# Swapping antibody residues against a heavy-metal-associated domain

A glutamate near the end of an acidic helix stands out on this target, a heavy-metal-associated domain-containing protein from Actinomycetota. The starting binder, an antibody Fv, surrounds it with basic and aromatic side chains.

Target sequence: MMKKVELVAEDISCNHCKMTIEKGISNVDGVSSVTVDIDAKSVSIDLDDDGTSVDALIAEMDELGYPAKLVQSS

Starting design: VH: QVQLVQSGAEVKKPGASVKVSCKASGYTDDDRRLHWVRQAPGQGLEWMGYIRPAFGITSYHQNFKDRVTMTRDTSISTAYMELSRLRSDDTAVYYCARKTNSTTIGFAMNIWGQGTTVTVSS VL: DIVMSQSPSSLSASVGDRVTITCKSSQSLLYGGGTSDVLAWYQQKPGKSPKLLIYWASKRLSGVPDRFSGSGSGTDFTLTISSLQPEDFATYYCQQSLDPWTFGQGTKLEIK

Structure prediction before any mutation:
Amino acid sequence: MMKKVELVAEDISCNHCKMTIEKGISNVDGVSSVTVDIDAKSVSIDLDDDGTSVDALIAEMDELGYPAKLVQSS
Amino acid sequence: QVQLVQSGAEVKKPGASVKVSCKASGYTDDDRRLHWVRQAPGQGLEWMGYIRPAFGITSYHQNFKDRVTMTRDTSISTAYMELSRLRSDDTAVYYCARKTNSTTIGFAMNIWGQGTTVTVSS
Amino acid sequence: DIVMSQSPSSLSASVGDRVTITCKSSQSLLYGGGTSDVLAWYQQKPGKSPKLLIYWASKRLSGVPDRFSGSGSGTDFTLTISSLQPEDFATYYCQQSLDPWTFGQGTKLEIK
């Protein structure tokens, strides 16, 4: 069963941002998919049941240069 | 497995500069923060700042901002920390440190160089 | 800067003892308005580089013996060694990562 996490990062503005985030987050253990919506400035992440925590994902976004906030986790 | 290998010990006089290197081996470059931390003899750890190697973005602790320069040469996977206008109280072991490539440890540093002893004496 | 105050500065204990080291921060270490604290614990032996033990205040790094545990939140944090071993003789540092990064002054653990 996958968990779904949605983050907002205000510094997302372009395709380079999208590529950087998608590559970086896809390398995090337990992440099965990641999609950036540039217009919404959002990052949608699917996690395995025993995947990483939301705080760790937000910290990784900061490490990539895109400070983020949690919108919703299901 | 990522390893950080630092340059050898240095002896300097007050007023000089020192440039310590930190070479990453065992992986391809990424843009994770590479931190510099020093430790004077018998003292605790003191964070100096970091560099993000891909674009050379730096952040320096206020105590060092006027004297420290952190750079990198991505073609050889090496970062540098240069400290100028050395004083005797800059005598310390200087470490580079970072986190592993794929991890959920936040900002903690689980990969450390072996340390470079810098001695500043007249 | 966020000040990290460790207590005690040094202590002596016997093999098998339960040891507790505390770390207090001058500000909350809760990250990004979340529920996790950006607090790490390191072990350092003489002549060696620091070794990460605990991250996110309570998460043990893979390969670290389960006698090491971290607890606490906000401003008050604790490292516990449940049954002290001879190889645990070292200095321990807490560290926070809410820019600028700062370390506690260290706690030197001596074995009686």

That glutamate is Glu63, and its helix also carries Asp55, Glu60 and Asp62. Binder residues are always marked VH or VL, and unmarked ones are the target's. Numbering is sequential along each chain, not by an antibody scheme. The parent sequence is the best design so far.

All structures here are computed rather than measured, so read every effect on binding as a prediction.

## Round 1: aspartate in place of VL Ser36

Does this swap impair binding to the target?

Result: Yes, predicted binding is severely impaired. In CDR-L1, VL Ser36 hydrogen-bonds to target Asp55 through both backbone and side chain. With aspartate, no reliable bound arrangement emerges, plausibly because the two negative charges repel.

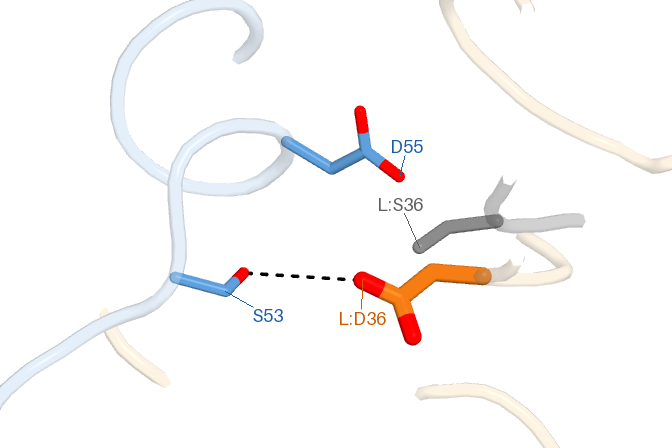
Aspartate in place of VL Ser36 near target Ser53 and Asp55, with the old side chain gray, the new one orange and target residues blue. Each close-up shows one of several predicted models, with close polar atoms joined by dashes; a bond that most other predictions lack is treated as absent in the text.

## Round 2: threonine in place of VH Arg52

A quick check on this swap: gain, loss or wash?

Result: A predicted wash, so the parent sequence stays. This CDR-H2 arginine hydrogen-bonds to the backbone of target Glu63, while threonine makes no lasting contact. VH Arg33 trades its salt bridge to Glu63 for a backbone hydrogen bond, which may partly compensate.

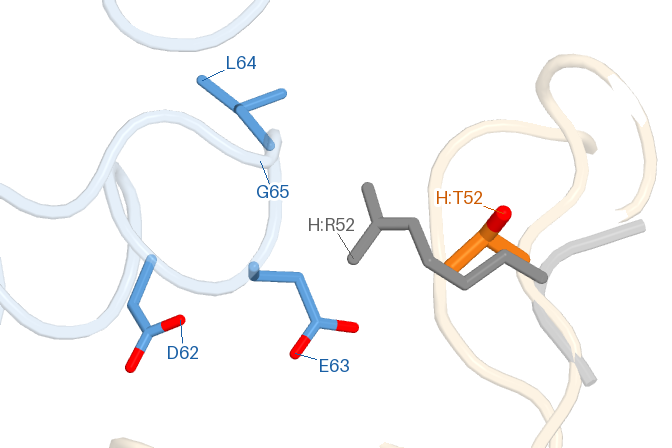
Threonine in place of VH Arg52, near target Asp62 through Gly65.

## Round 3: proline in place of VH Thr104

Is this swap likely to hurt the interaction?

Result: No, it is predicted to help. The CDR-H3 threonine rests against target Val28, Thr52 and Ala56. Proline meets Val28 and Glu60, and VH Arg52 gains a salt bridge to Asp62. Proline's ring may hold the loop in a shape that suits this surface. The swap is carried forward.

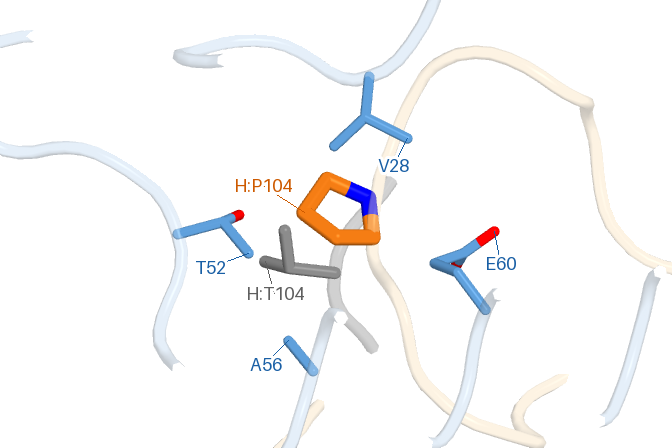
Proline in place of VH Thr104, near target Val28, Thr52, Ala56 and Glu60.

## Round 4: tyrosine in place of VH Arg33, alanine in place of VL Trp56

Would these swaps tighten or loosen the grip?

Result: Loosen it greatly, in the model. VH Arg33 in CDR-H1 forms salt bridges with target Asp62 and Glu63, while VL Trp56 in CDR-L2 covers Asp55, Ala56 and Ala59. The variant cannot be placed with confidence. Losing the charge, the broad ring or both could be responsible.

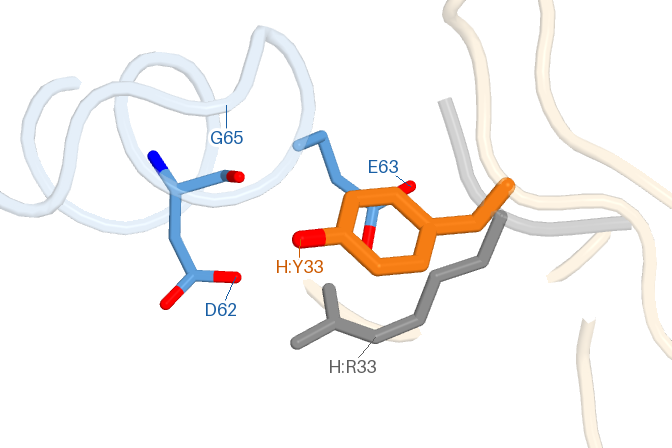
Tyrosine in place of VH Arg33, overlaid on the parent's pose near target Asp62, Glu63 and Gly65.

## Round 5: leucine in place of VL Trp56

How would this swap change engagement with the target?

Result: It sharply weakens predicted engagement. Tryptophan lies across target Asp55, Ala56 and Ala59, but leucine yields no convincing complex. Hydrophobicity alone seems insufficient, perhaps because the small alanines leave a flat patch that suits a broad ring.

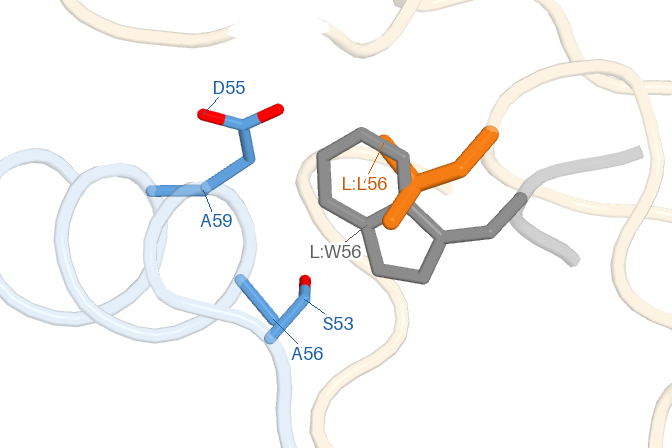
Leucine in place of VL Trp56, near target Ser53, Asp55, Ala56 and Ala59.

## Round 6: lysine in place of VH Ser102

Does this swap leave affinity as it is?

Result: No, predicted affinity increases. The CDR-H3 serine pairs backbone to backbone with target Asp29. Lysine keeps that hydrogen bond and adds packing and a salt bridge with the same loop residue, the likely source of the gain. Elsewhere, VH Pro104 reaches Ala56 and VL Lys59 bonds to the Gly51 backbone. The swap joins the parent sequence.

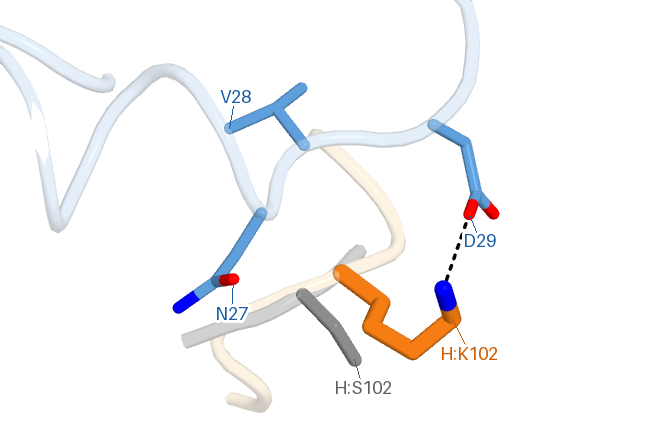
Lysine in place of VH Ser102, near target Asn27, Val28 and Asp29.

## Round 7: lysine in place of VH Arg32

Does this CDR-H1 swap impair binding?

Result: Yes, modelled binding is impaired. Like arginine, lysine forms a salt bridge with target Glu60 and leans on Glu63, so its own contacts do not explain the drop. The effect may be indirect: VH Pro104 loses Glu60, and VL Lys59 loses its bond to Gly51.

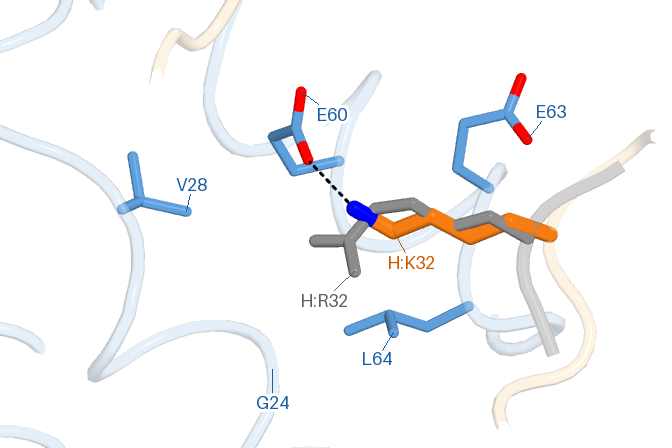
Lysine in place of VH Arg32, near target Glu60, Glu63 and Leu64.

## Round 8: asparagine in place of VH Arg33

Is this swap a gain, a loss or a wash?

Result: A large predicted loss. Arginine pairs with the charges of target Asp62 and Glu63, whereas asparagine only grazes Glu63. VH Pro104 also slips off Glu60. A short, neutral side chain apparently lacks the reach and charge for this acidic helix end.

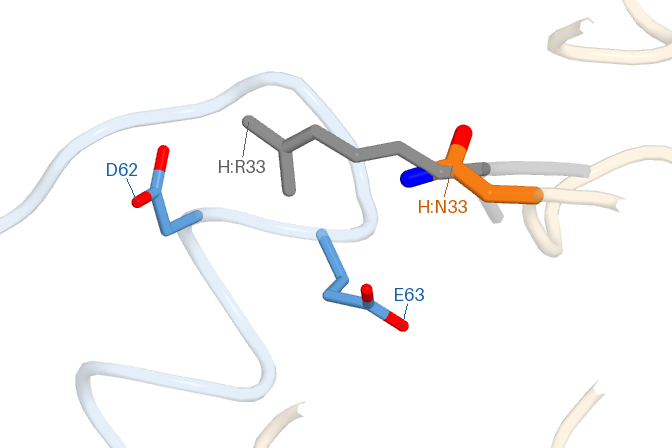
Asparagine in place of VH Arg33, near target Asp62 and Glu63.

## Round 9: lysine in place of VH Arg52, isoleucine in place of VL Thr35

Could you say whether this pair is likely to hurt the interaction?

Result: Yes, it is predicted to hurt. Lysine gives up arginine's salt bridge to target Asp62 and its bonds to the Asp62 and Glu63 backbones. Isoleucine, in CDR-L1, keeps threonine's backbone bond to Asp55. Since round 2 tolerates losing VH Arg52, the isoleucine may contribute, but neither swap is tested alone.

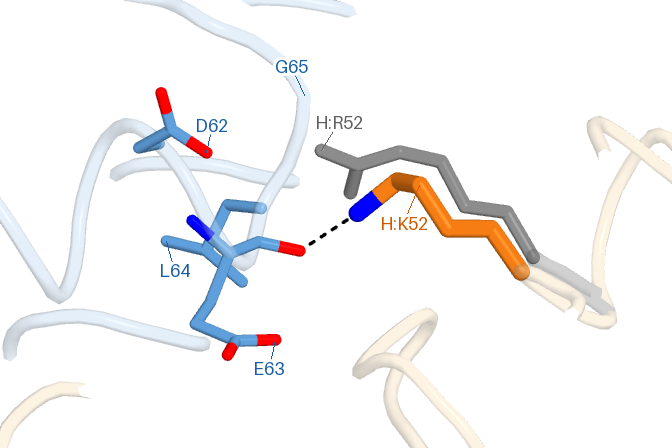
Lysine in place of VH Arg52, near target Asp62 through Gly65.

## Round 10: histidine in place of VL Tyr31

Would this swap tighten or loosen the grip on the target?

Result: It loosens the predicted grip considerably. The CDR-L1 tyrosine lies against target Asp55, Ile58 and Ala59. Histidine instead hydrogen-bonds to Asp62, and VH Arg52 loses its bonds to Asp62 and Glu63. New contacts appear elsewhere, but the smaller, more polar ring probably covers this largely nonpolar patch poorly.

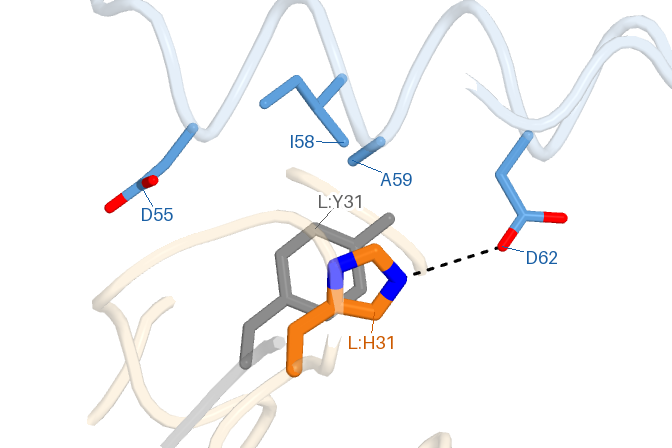
Histidine in place of VL Tyr31, near target Asp55, Ile58, Ala59 and Asp62.

## Round 11: isoleucine in place of VH Ala54, alanine in place of VL Gly32

How would these swaps change the binder's engagement?

Result: They strengthen computed engagement. Neither position, in CDR-H2 and CDR-L1 respectively, touches the target consistently before or after, and VH Pro104 loses Ala56. The contacts do not explain the gain, and neither swap can be credited alone. Both are carried forward.

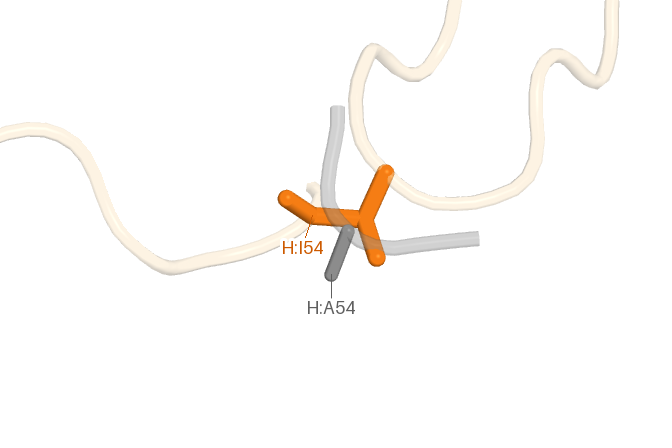
Isoleucine in place of VH Ala54, with no target residue close enough to draw.

## Round 12: leucine in place of VH Arg52

Does this swap leave affinity intact?

Result: Yes, predicted affinity is about the same. Arginine's polar bonds to target Asp62 and Glu63 give way to glancing contact with Glu63, Leu64 and Gly65. New packing, of VH Asp31 on Leu64 and VH Phe55 on Tyr66, may offset the loss. The parent sequence keeps arginine.

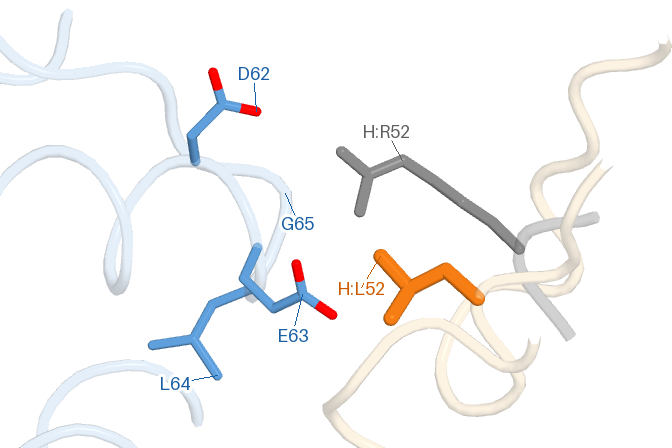
Leucine in place of VH Arg52, near target Asp62 through Gly65.

## Round 13: threonine in place of VH Asn101

Does this CDR-H3 swap impair binding?

Result: No, modelled binding is left intact. Both residues hydrogen-bond to target Asn27, suggesting that either small polar residue serves. The swap is not adopted.

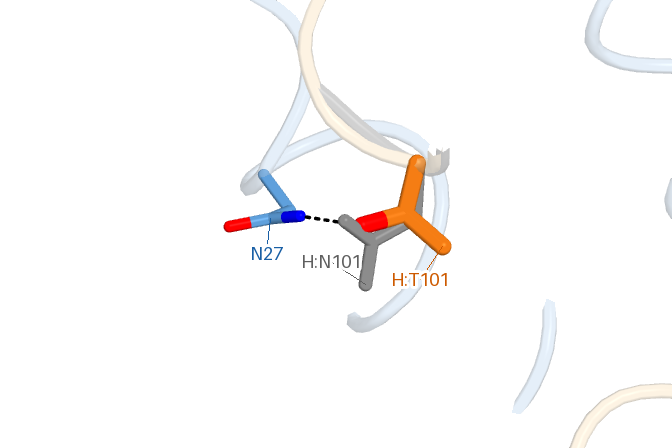
Threonine in place of VH Asn101, near target Asn27.

## Round 14: lysine in place of VH Pro104, asparagine in place of VL Ser36

Taken together: gain, loss or wash?

Result: A heavy predicted loss. Proline's packing against target Val28, Thr52 and Glu60 disappears, and the new lysine merely brushes Asp29, to which VH Lys102 loses its bonds. Asparagine keeps the backbone bond to Asp55, but its side chain bonds to Ser53 instead. A disturbed CDR-H3 is a plausible cause, though either swap could contribute.

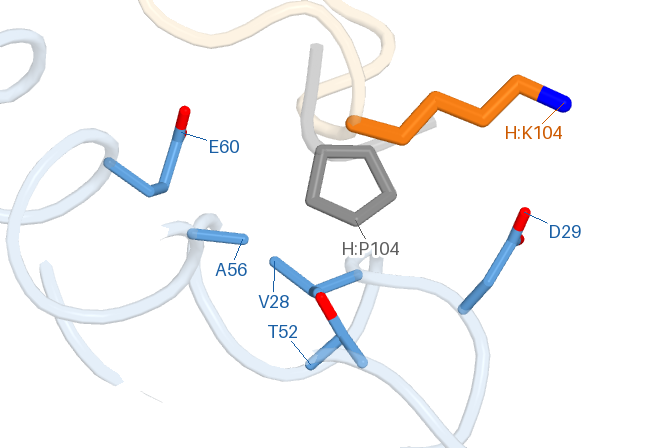
Lysine in place of VH Pro104, near target Val28, Asp29, Thr52 and Glu60.

## Round 15: tyrosine in place of VH Arg32

Would you expect this swap to hurt the interaction?

Result: No, the predicted interaction stays about the same. Tyrosine replaces the salt bridge to target Glu60 with a hydrogen bond, keeps touching Glu63 and reaches Leu64. Given lysine's showing in round 7, a large, flat hydrogen-bonding group may matter more here than charge. Arginine stays.

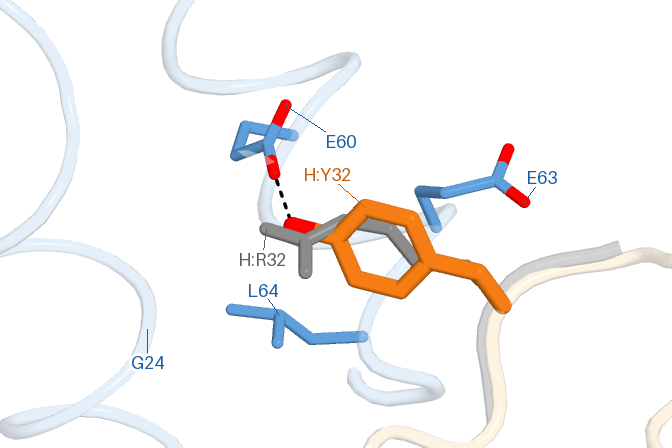
Tyrosine in place of VH Arg32, near target Glu60, Glu63 and Leu64.

## Round 16: leucine in place of VL Gly34, tryptophan in place of VL Ser36

Would these CDR-L1 swaps tighten or loosen the grip?

Result: Loosen it markedly, by prediction. Where glycine hardly reaches target Asp55, leucine packs against Asp55 and Ile58. Tryptophan settles on Ala56 but forfeits serine's hydrogen bonds to Asp55, and contacts around Asp62 and Glu63 rearrange. Bulk seems a poor substitute for those bonds, although the two effects cannot be separated.

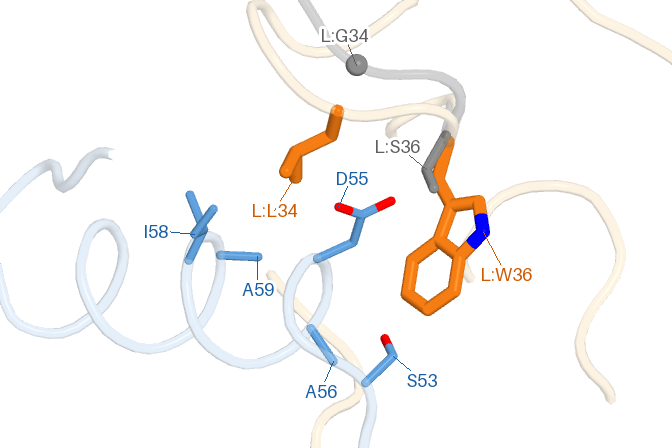
Leucine in place of VL Gly34 and tryptophan in place of VL Ser36, with the old binder overlaid on the new pose near target Asp55, Ala56 and Ile58.

## What this target wants from a binder

The best design comes from round 11 and is predicted to bind far better than the start. It carries isoleucine in place of VH Ala54, lysine in place of VH Ser102, proline in place of VH Thr104 and alanine in place of VL Gly32.

Final design: VH: QVQLVQSGAEVKKPGASVKVSCKASGYTDDDRRLHWVRQAPGQGLEWMGYIRPIFGITSYHQNFKDRVTMTRDTSISTAYMELSRLRSDDTAVYYCARKTNKTPIGFAMNIWGQGTTVTVSS VL: DIVMSQSPSSLSASVGDRVTITCKSSQSLLYAGGTSDVLAWYQQKPGKSPKLLIYWASKRLSGVPDRFSGSGSGTDFTLTISSLQPEDFATYYCQQSLDPWTFGQGTKLEIK

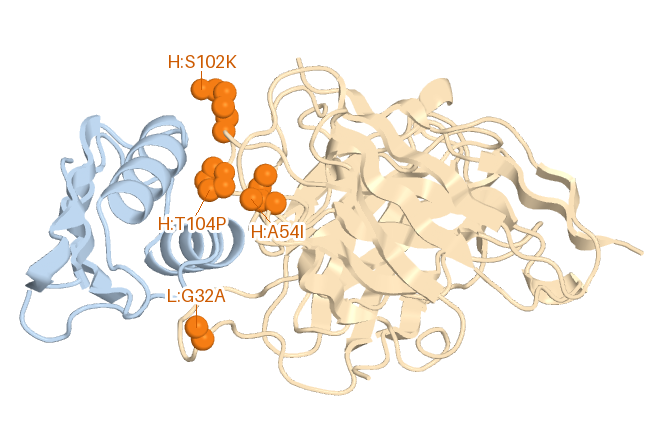
The final complex, with the target pale blue, the binder pale orange and side chains that differ from the start as orange spheres.

The predictions favor long, positive side chains at specific acidic sites: VH Arg33 against target Asp62 and Glu63, and VH Lys102 against target Asp29. VH Lys99 also pairs with Glu60, though it is never varied. On the helix face around Ala56, Ile58 and Ala59, they favor the large aromatics VL Tyr31 and VL Trp56. They also prefer rigid VH Pro104 beside Val28 and small, hydrogen-bonding VL Ser36 beside Asp55.

There is more freedom at VH Arg52, which accepts threonine or leucine, and VH Asn101, which accepts threonine. VH Arg32 tolerates tyrosine but not lysine. The predictions argue against placing an acid opposite Asp55, shrinking either VL aromatic, or making VH Arg33 short and neutral. Less conclusively, they also discourage crowding CDR-L1 with bulky residues near Asp55.